Engineer: An arginine stands out on this target, with acidic, aromatic and aliphatic binder side chains gathered around it. The target is a response regulator transcription factor from a Chloroflexota bacterium, possibly just one domain of it.

Target sequence: MEPVTVLIVDDCPAARDGIRSILKTHADIRVVGEAEDALSGLEQALRLKPRIVLMDFQMPGTDVAEATRLVKESSPGTKVLGMLVHSAHIAPALAAGADGYLMKDAGRRELCRKILETAGGF

Starting 93-residue minibinder: MSLLELIEEIAEKVVENYAKKLGDEELAEEFKEKFEEFLEEQGEKMADKIKAEFEEDNFNDEQKLALVRYEVYRLVFRFYMKFLEEIKKRKKQ

Structure prediction before any mutation:
Amino acid sequence: MEPVTVLIVDDCPAARDGIRSILKTHADIRVVGEAEDALSGLEQALRLKPRIVLMDFQMPGTDVAEATRLVKESSPGTKVLGMLVHSAHIAPALAAGADGYLMKDAGRRELCRKILETAGGF
Amino acid sequence: MSLLELIEEIAEKVVENYAKKLGDEELAEEFKEKFEEFLEEQGEKMADKIKAEFEEDNFNDEQKLALVRYEVYRLVFRFYMKFLEEIKKRKKQ
Repeated sequence: MEPVTVLIVDDCPAARDGIRSILKTHADIRVVGEAEDALSGLEQALRLKPRIVLMDFQMPGTDVAEATRLVKESSPGTKVLGMLVHSAHIAPALAAGADGYLMKDAGRRELCRKILETAGGF
Repeated sequence: MSLLELIEEIAEKVVENYAKKLGDEELAEEFKEKFEEFLEEQGEKMADKIKAEFEEDNFNDEQKLALVRYEVYRLVFRFYMKFLEEIKKRKKQ
């Protein structure tokens, strides 16, 4: 079975490094790119057509909701998994078109399970 | 190097990344100092917890390093979010 391809979009290098490192331990998942803002994330999503975009919804100075909407419109095979810090952010993320969400402090097993669940819900 | 020393080394880089997001040199310094104090008090417990996970999943050396990197990121992130909440409370007093 082909691994689920993932694009990580987060402005924090340490967050991207930690997430990439743990995802590499799972043969079912392959990180195909990383972006540090919503615009670069959108551009890479359209070019790479990953199965999953892990989208940090807390990035300042960037329109994450618009990028999410555009990914969903322009790459319909791509699912967006919103990385959130508060339950109050759930409704805005879903309204923007996110296919699911995850709290940013999720444990490694929950992170990987959610990626695979979201990819399979096509 | 010991697991605690590895945790401390990785944490230094992660802490620096989050300190920069504060956008204020005094807050960044306070954040770094408070996290160092926290790690001095709780670092061995964190190391023991991570060791148990190595055994639970039978990790090889690469997987152990990946777990440490992820768990340190999670720890610093949680500490950062609590720090932000405390700063907000100070401004409302």

Analyst: That is the target's Arg108. The binder's second helix approaches it and Arg109, the third helix runs across the site from Thr25 to Val85, and the first lies beside Asp11 through Ala14. All structures and binding effects here are computed predictions, with no measurements behind them.

Engineer: Each mutant is made from the best design so far, the incumbent, and compared with it. Would E29K hurt binding?

Analyst: No, it is predicted to have no real effect. Position 29, in the binder's second helix, makes no lasting target contact as glutamate or lysine, which probably explains why reversing its charge matters little. The starting design stays.

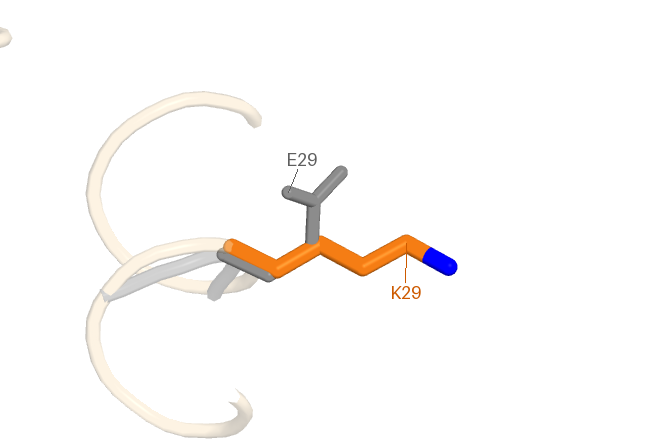
E29K has no target residue near enough to draw; close-ups show old side chains in gray, new ones in orange and target residues in blue. These views use one predicted model apiece and draw its polar contacts as dashes; the text goes by what most predictions agree on, which may be fewer bonds.

Engineer: Should F77R bind worse than the incumbent?

Analyst: Yes, far worse, by prediction. Phe77, in the binder's third helix, rests against the target's Val85, Lys104 and Asp105. Arginine hydrogen-bonds to the Lys104 backbone but gives up Val85, and the binder's Tyr73 loses its own bond to that backbone. A charged group seems a poor substitute for the nonpolar ring.

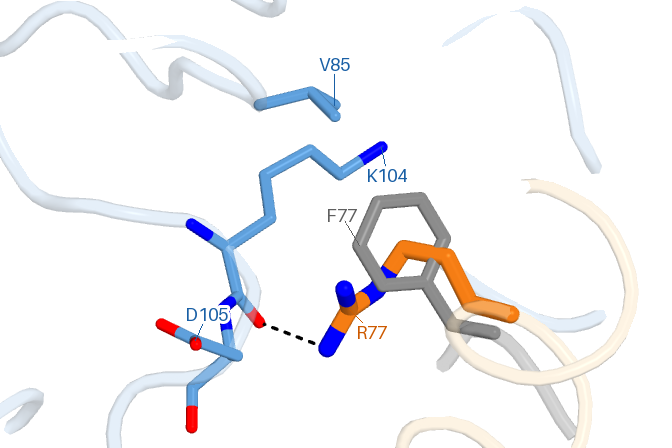
F77R beside the target's Val85, Lys104 and Asp105.

Engineer: Does Y70E improve or worsen binding?

Analyst: It is predicted to worsen it greatly. The binder's Tyr70, also in the third helix, nestles among the target's Gly18, Ile19, Ile22, Arg108 and Leu111 and hydrogen-bonds to the Ala106 backbone. The mutant cannot be placed reliably, but a short, charged side chain would plausibly leave this largely hydrophobic pocket unfilled.

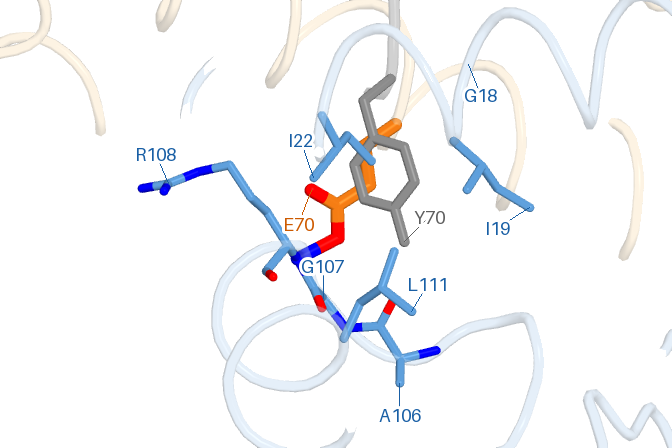
Y70E among target residues including Ile19, Ile22, Ala106, Arg108 and Leu111.

Engineer: Should F77E be avoided?

Analyst: Yes, predicted binding drops, though less than with arginine. Glutamate forms a salt bridge with the target's Lys104, which may soften the loss, but no longer touches Val85 or Asp105. Both charged replacements miss Val85, suggesting that covering it matters.

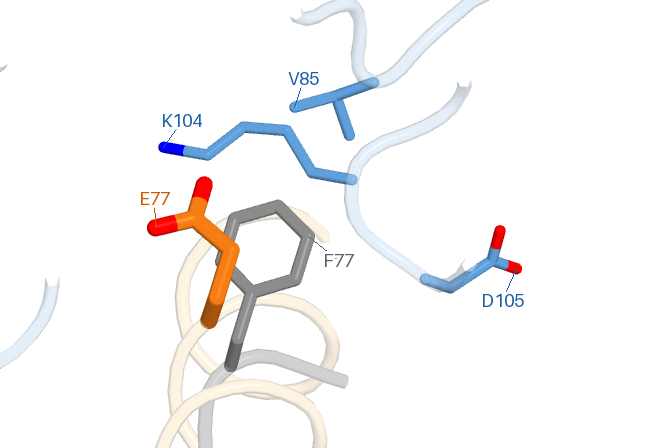
F77E with the target's Val85, Lys104 and Asp105.

Engineer: Would you anticipate weaker binding from L67W?

Analyst: Yes, much weaker binding is expected. Leu67, in the binder's third helix, leans on the target's Arg108. Tryptophan keeps that contact and reaches Ile22, but the salt bridge from the binder's Glu56 to the target's Arg109 disappears. The bulky ring may disturb how the helices settle.

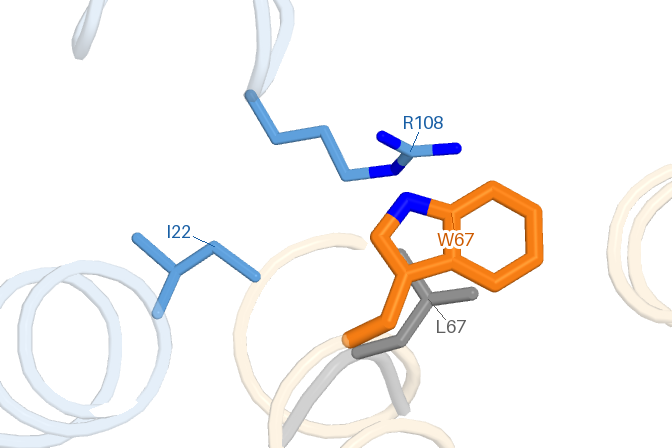
L67W near the target's Ile22 and Arg108.

Engineer: Would E53R/A66V hurt?

Analyst: Yes, it's predicted to hurt badly. In the incumbent, Glu53 of the second helix pairs with the target's Arg108, and Ala66 of the third sits against the target's Ser21. The mutant has no trustworthy pose. Repulsion between arginines and crowding by valine are both plausible, and this pair cannot separate them.

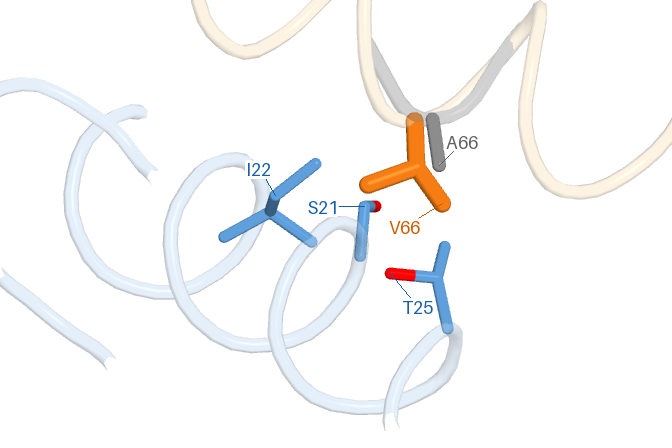
A66V laid onto the earlier design's pose, with the target's Ser21, Ile22 and Thr25.

Engineer: Is N17S likely to fall below the incumbent?

Analyst: No, predicted binding is about the same. Asn17, in the binder's first helix, touches the target's Pro13 and Ala14 and hydrogen-bonds to the Ala14 backbone. Serine only grazes Cys12 and Ala14, so that bond appears dispensable. With no gain, asparagine stays.

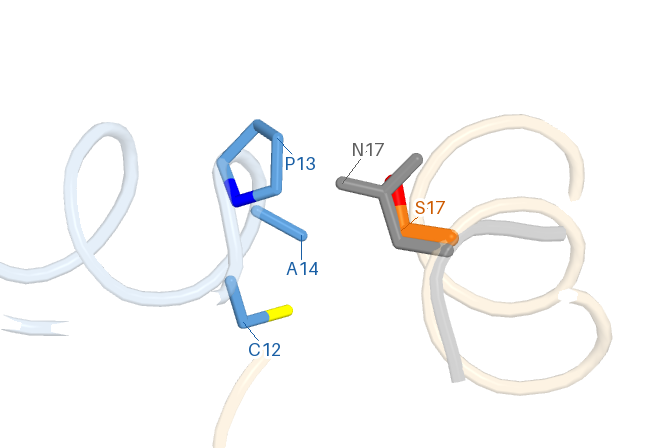
N17S alongside the target's Cys12, Pro13 and Ala14.

Engineer: Can you tell me whether E53R/A66I improves or worsens binding?

Analyst: It worsens predicted binding sharply, again leaving the pose uncertain. Arginine replaces the acid that paired with the target's Arg108, while isoleucine brings still more bulk toward Ser21. Since both mutants with a larger residue 66 also carry E53R, the blame remains unassigned.

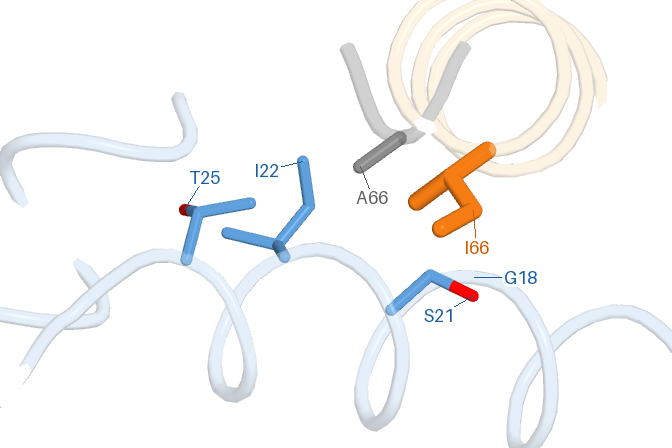
A66I with the target's Gly18, Ser21, Ile22 and Thr25.

Engineer: Is K21E one to avoid?

Analyst: Yes, computed binding falls. Lys21, in the binder's first helix, forms a salt bridge with the target's Asp11. Glutamate puts a negative charge beside that aspartate, and the binder's Asn17 slips off the target's Pro13. Turning attraction into repulsion is the likely cause.

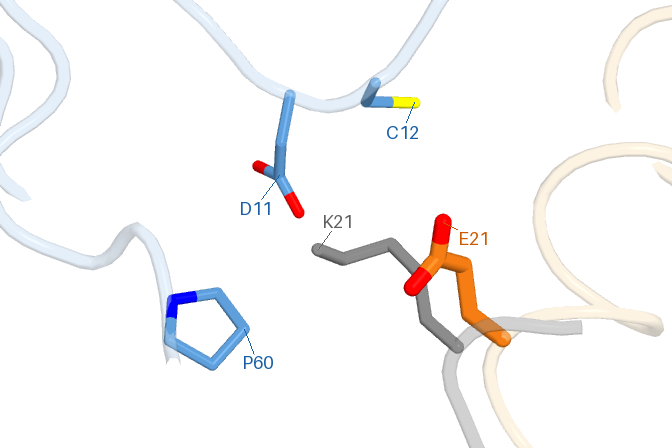
K21E near the target's Asp11, Cys12 and Pro60.

Engineer: Would one expect E53Y/Y70L to bind less well?

Analyst: Yes, far less well in the prediction, and no dependable pose emerges. Tyrosine at 53 cannot form a salt bridge with the target's Arg108. Leucine at 70 is hydrophobic but lacks the ring's reach and the hydroxyl for bonding to the target's Ala106. Either change could be responsible.

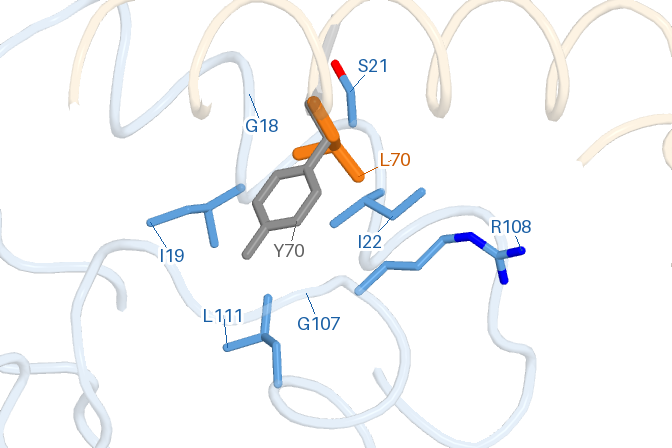
Y70L laid onto the earlier design's pose, amid target residues including Ile19, Ile22, Arg108 and Leu111.

Engineer: Would Q63S/A66V hurt how the binder sticks?

Analyst: Yes, a large loss is predicted. Gln63, early in the binder's third helix, lies against the target's Thr25, and serine may be too short to follow, though the mutant's placement is unresolved. Enlarging Ala66 now accompanies a loss even with Glu53 intact. That hints at tight space, although position 66 never changes alone.

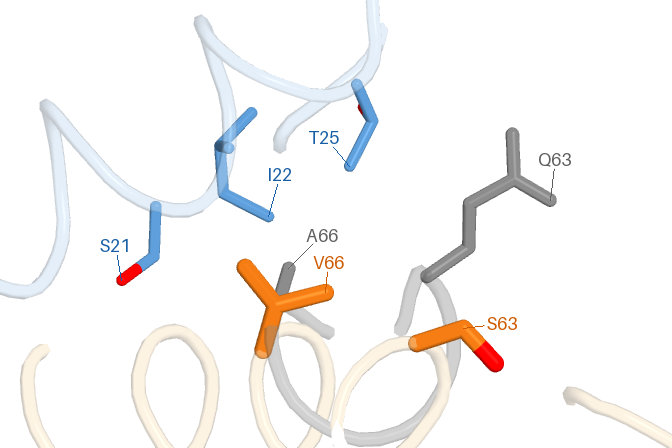
Q63S/A66V beside the target's Ser21, Ile22 and Thr25.

Engineer: For deciding what to keep, should R69N/Y70D bind worse?

Analyst: Yes, it is modelled as far worse, without a reliable pose. The binder's Arg69 rests against the target's Ser21, next to Tyr70 in its pocket, and both become shorter. Losing the ring could suffice, judging from Y70E, so this says little about position 69.

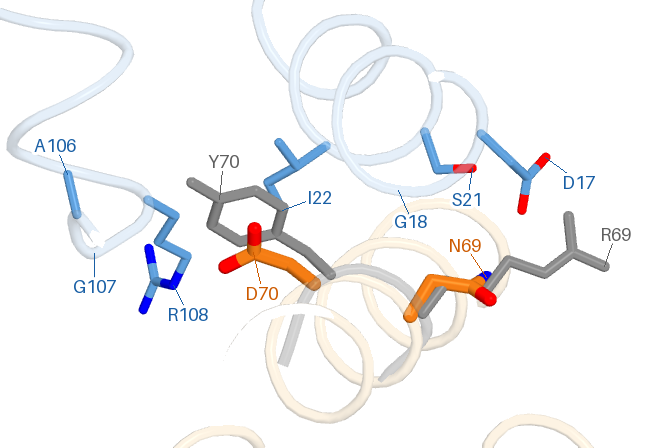
R69N/Y70D laid onto the earlier design's pose, with target residues including Asp17, Ser21, Ile22 and Arg108.

Engineer: Does E53I/R74K improve or worsen binding to the target?

Analyst: It worsens it greatly, the prediction says, with the binding geometry left unsettled. Arg74, in the binder's third helix, hydrogen-bonds to the backbone of the target's Asp105 and Ala106. Lysine keeps the charge but lacks the broad guanidinium group suited to bridging them. Isoleucine also removes the acid facing the target's Arg108, so the costs are entangled.

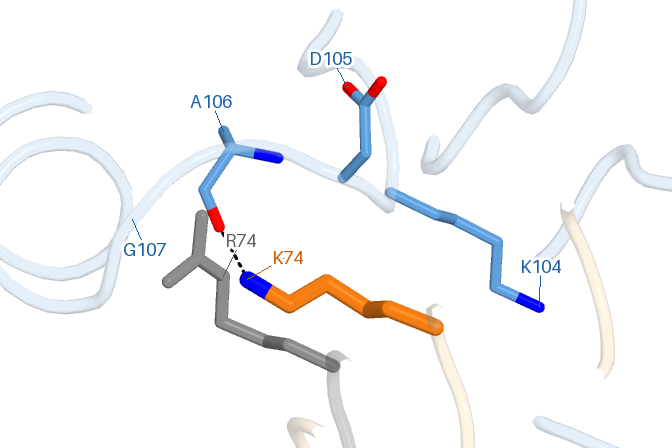
R74K along the target's Lys104, Asp105, Ala106 and Gly107.

Engineer: Should Q63E/Y73W be avoided?

Analyst: No, it boosts predicted binding and becomes the incumbent. Glu63 touches the target's Thr25 as glutamine did. The binder's Tyr73 contacted the target's Ala15 and hydrogen-bonded to the Lys104 backbone; tryptophan gives up that bond but spreads across Ala14, Ala15, Ile19 and Lys104. Broader nonpolar coverage is a plausible explanation, though neither mutation is isolated. Both carry forward.

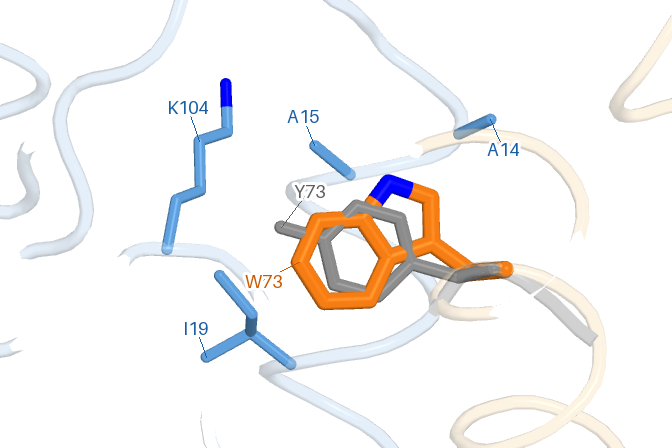
Y73W with the target's Ala14, Ala15, Ile19 and Lys104.

Engineer: Would you anticipate E56I/F59H binding less well than this incumbent?

Analyst: Yes, weaker binding is expected. The binder's Glu56 pairs with the target's Arg109, while Phe59, in the loop after the second helix, lies against Arg108. Isoleucine and histidine only brush those arginines, and the binder's Leu67 loses a contact with the target's Ile22. The missing charge, the smaller ring or both may account for it.

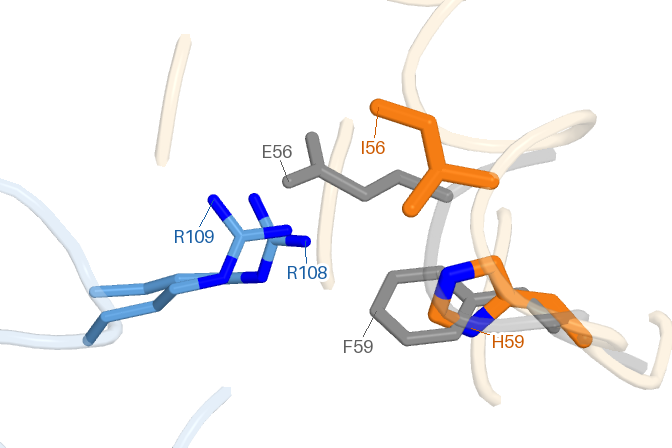
E56I/F59H facing the target's Arg108 and Arg109.

Engineer: Would D57A/F59Y hurt?

Analyst: No, the prediction shows no real effect. Asp57, in the binder's second helix, forms salt bridges with the target's Arg108 and Arg109, whereas alanine scarcely reaches Arg108. Tyr59 hydrogen-bonds to Arg108. It may compensate, or the neighboring binder acids may be enough. Neither mutation is kept.

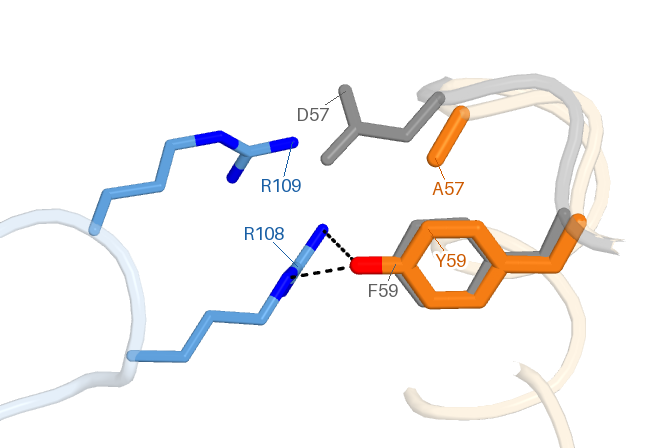
D57A/F59Y next to the target's Arg108 and Arg109.

Engineer: Should Y18F/F77I bind worse than the incumbent?

Analyst: Yes, far worse by prediction. The binder's Tyr18, in the first helix, rests on the target's Cys12, which phenylalanine only skims, and the binder's Asn17 loses hold of the target's Ala14. Ile77 retains the target's Lys104 and Asp105 but misses Val85, like the other replacements there. Being nonpolar may not be enough, though Y18F could share the blame.

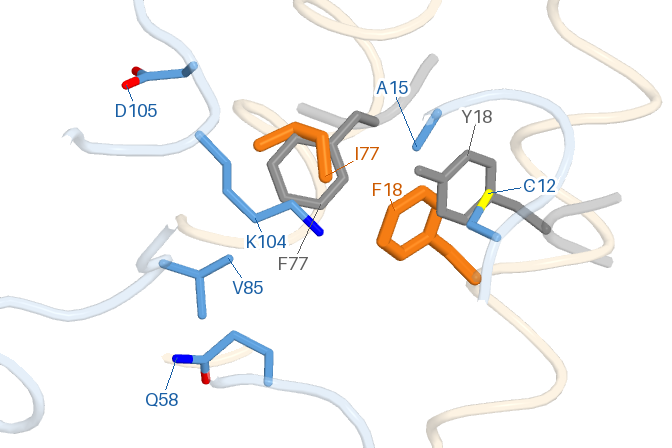
Y18F/F77I with target residues including Cys12, Val85, Lys104 and Asp105.

Engineer: Does V14Y improve or worsen binding?

Analyst: It is predicted to improve it, and joins Q63E/Y73W in a new incumbent. Val14, in the binder's first helix, touches only the target's Ala14. Tyrosine keeps that contact and extends to the target's Asp17, making a hydrogen bond, while the binder's Tyr18 also gains contact with Ala14. The longer, polar-tipped ring seems to suit a nonpolar patch bordered by an acid.

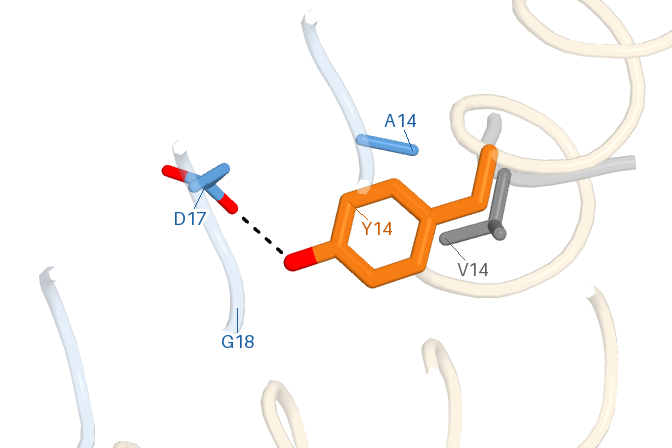
V14Y beside the target's Ala14, Asp17 and Gly18.

Engineer: Should F59Y on its own be avoided?

Analyst: Not necessarily; the prediction is neutral. Tyrosine trades phenylalanine's packing against the target's Arg108 for a hydrogen bond to it, apparently an even exchange. Phe59 stays.

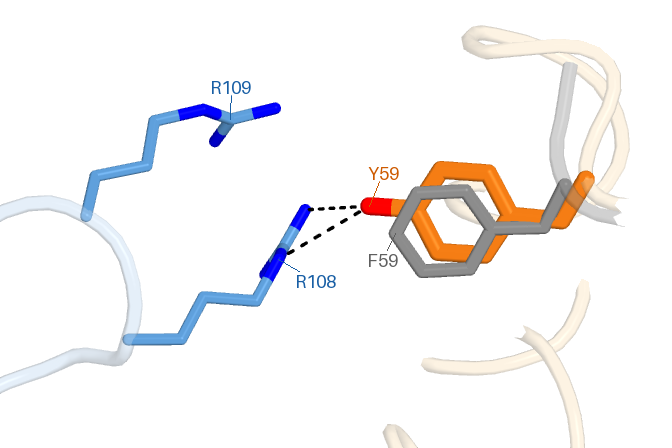
F59Y near the target's Arg108 and Arg109.

Engineer: Which design comes out best overall?

Analyst: The one carrying V14Y/Q63E/Y73W. It is predicted to bind far better than the start, and its interface is modelled with confidence.

Final sequence: MSLLELIEEIAEKYVENYAKKLGDEELAEEFKEKFEEFLEEQGEKMADKIKAEFEEDNFNDEEKLALVRYEVWRLVFRFYMKFLEEIKKRKKQ

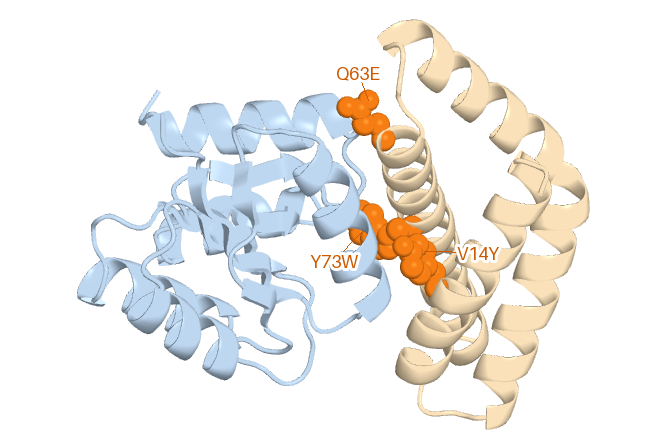
The whole final complex, with the target pale blue, the binder pale orange and the side chains changed by V14Y/Q63E/Y73W as orange spheres.

Engineer: So what does this target want from a binder?

Analyst: The predictions favor an aromatic face on the binder's third helix: Tyr70 in the pocket by the target's Ile19, Ile22 and Leu111, and Phe77 reaching its Val85. Trp73 over the target's Ala14 and Ala15 is favored too, though it appears only together with Glu63. On the first helix, they favor Tyr14 reaching the target's Asp17 and a positive Lys21 opposite its Asp11.

Paired mutations give less certain support for keeping the binder's Glu53 and Glu56 opposite the target's arginines, Arg74 along the target's backbone, Tyr18 by the target's Cys12, and a small residue at 66. Binder position 59 accepts phenylalanine or tyrosine, 17 tolerates serine, 29 tolerates lysine, and Asp57 looks expendable, at least alongside Tyr59.

The predictions argue against charged replacements for the rings at 70 and 77, an acid at 21 and tryptophan at 67. At 77, neither a new hydrogen bond nor a new salt bridge makes up for the lost ring.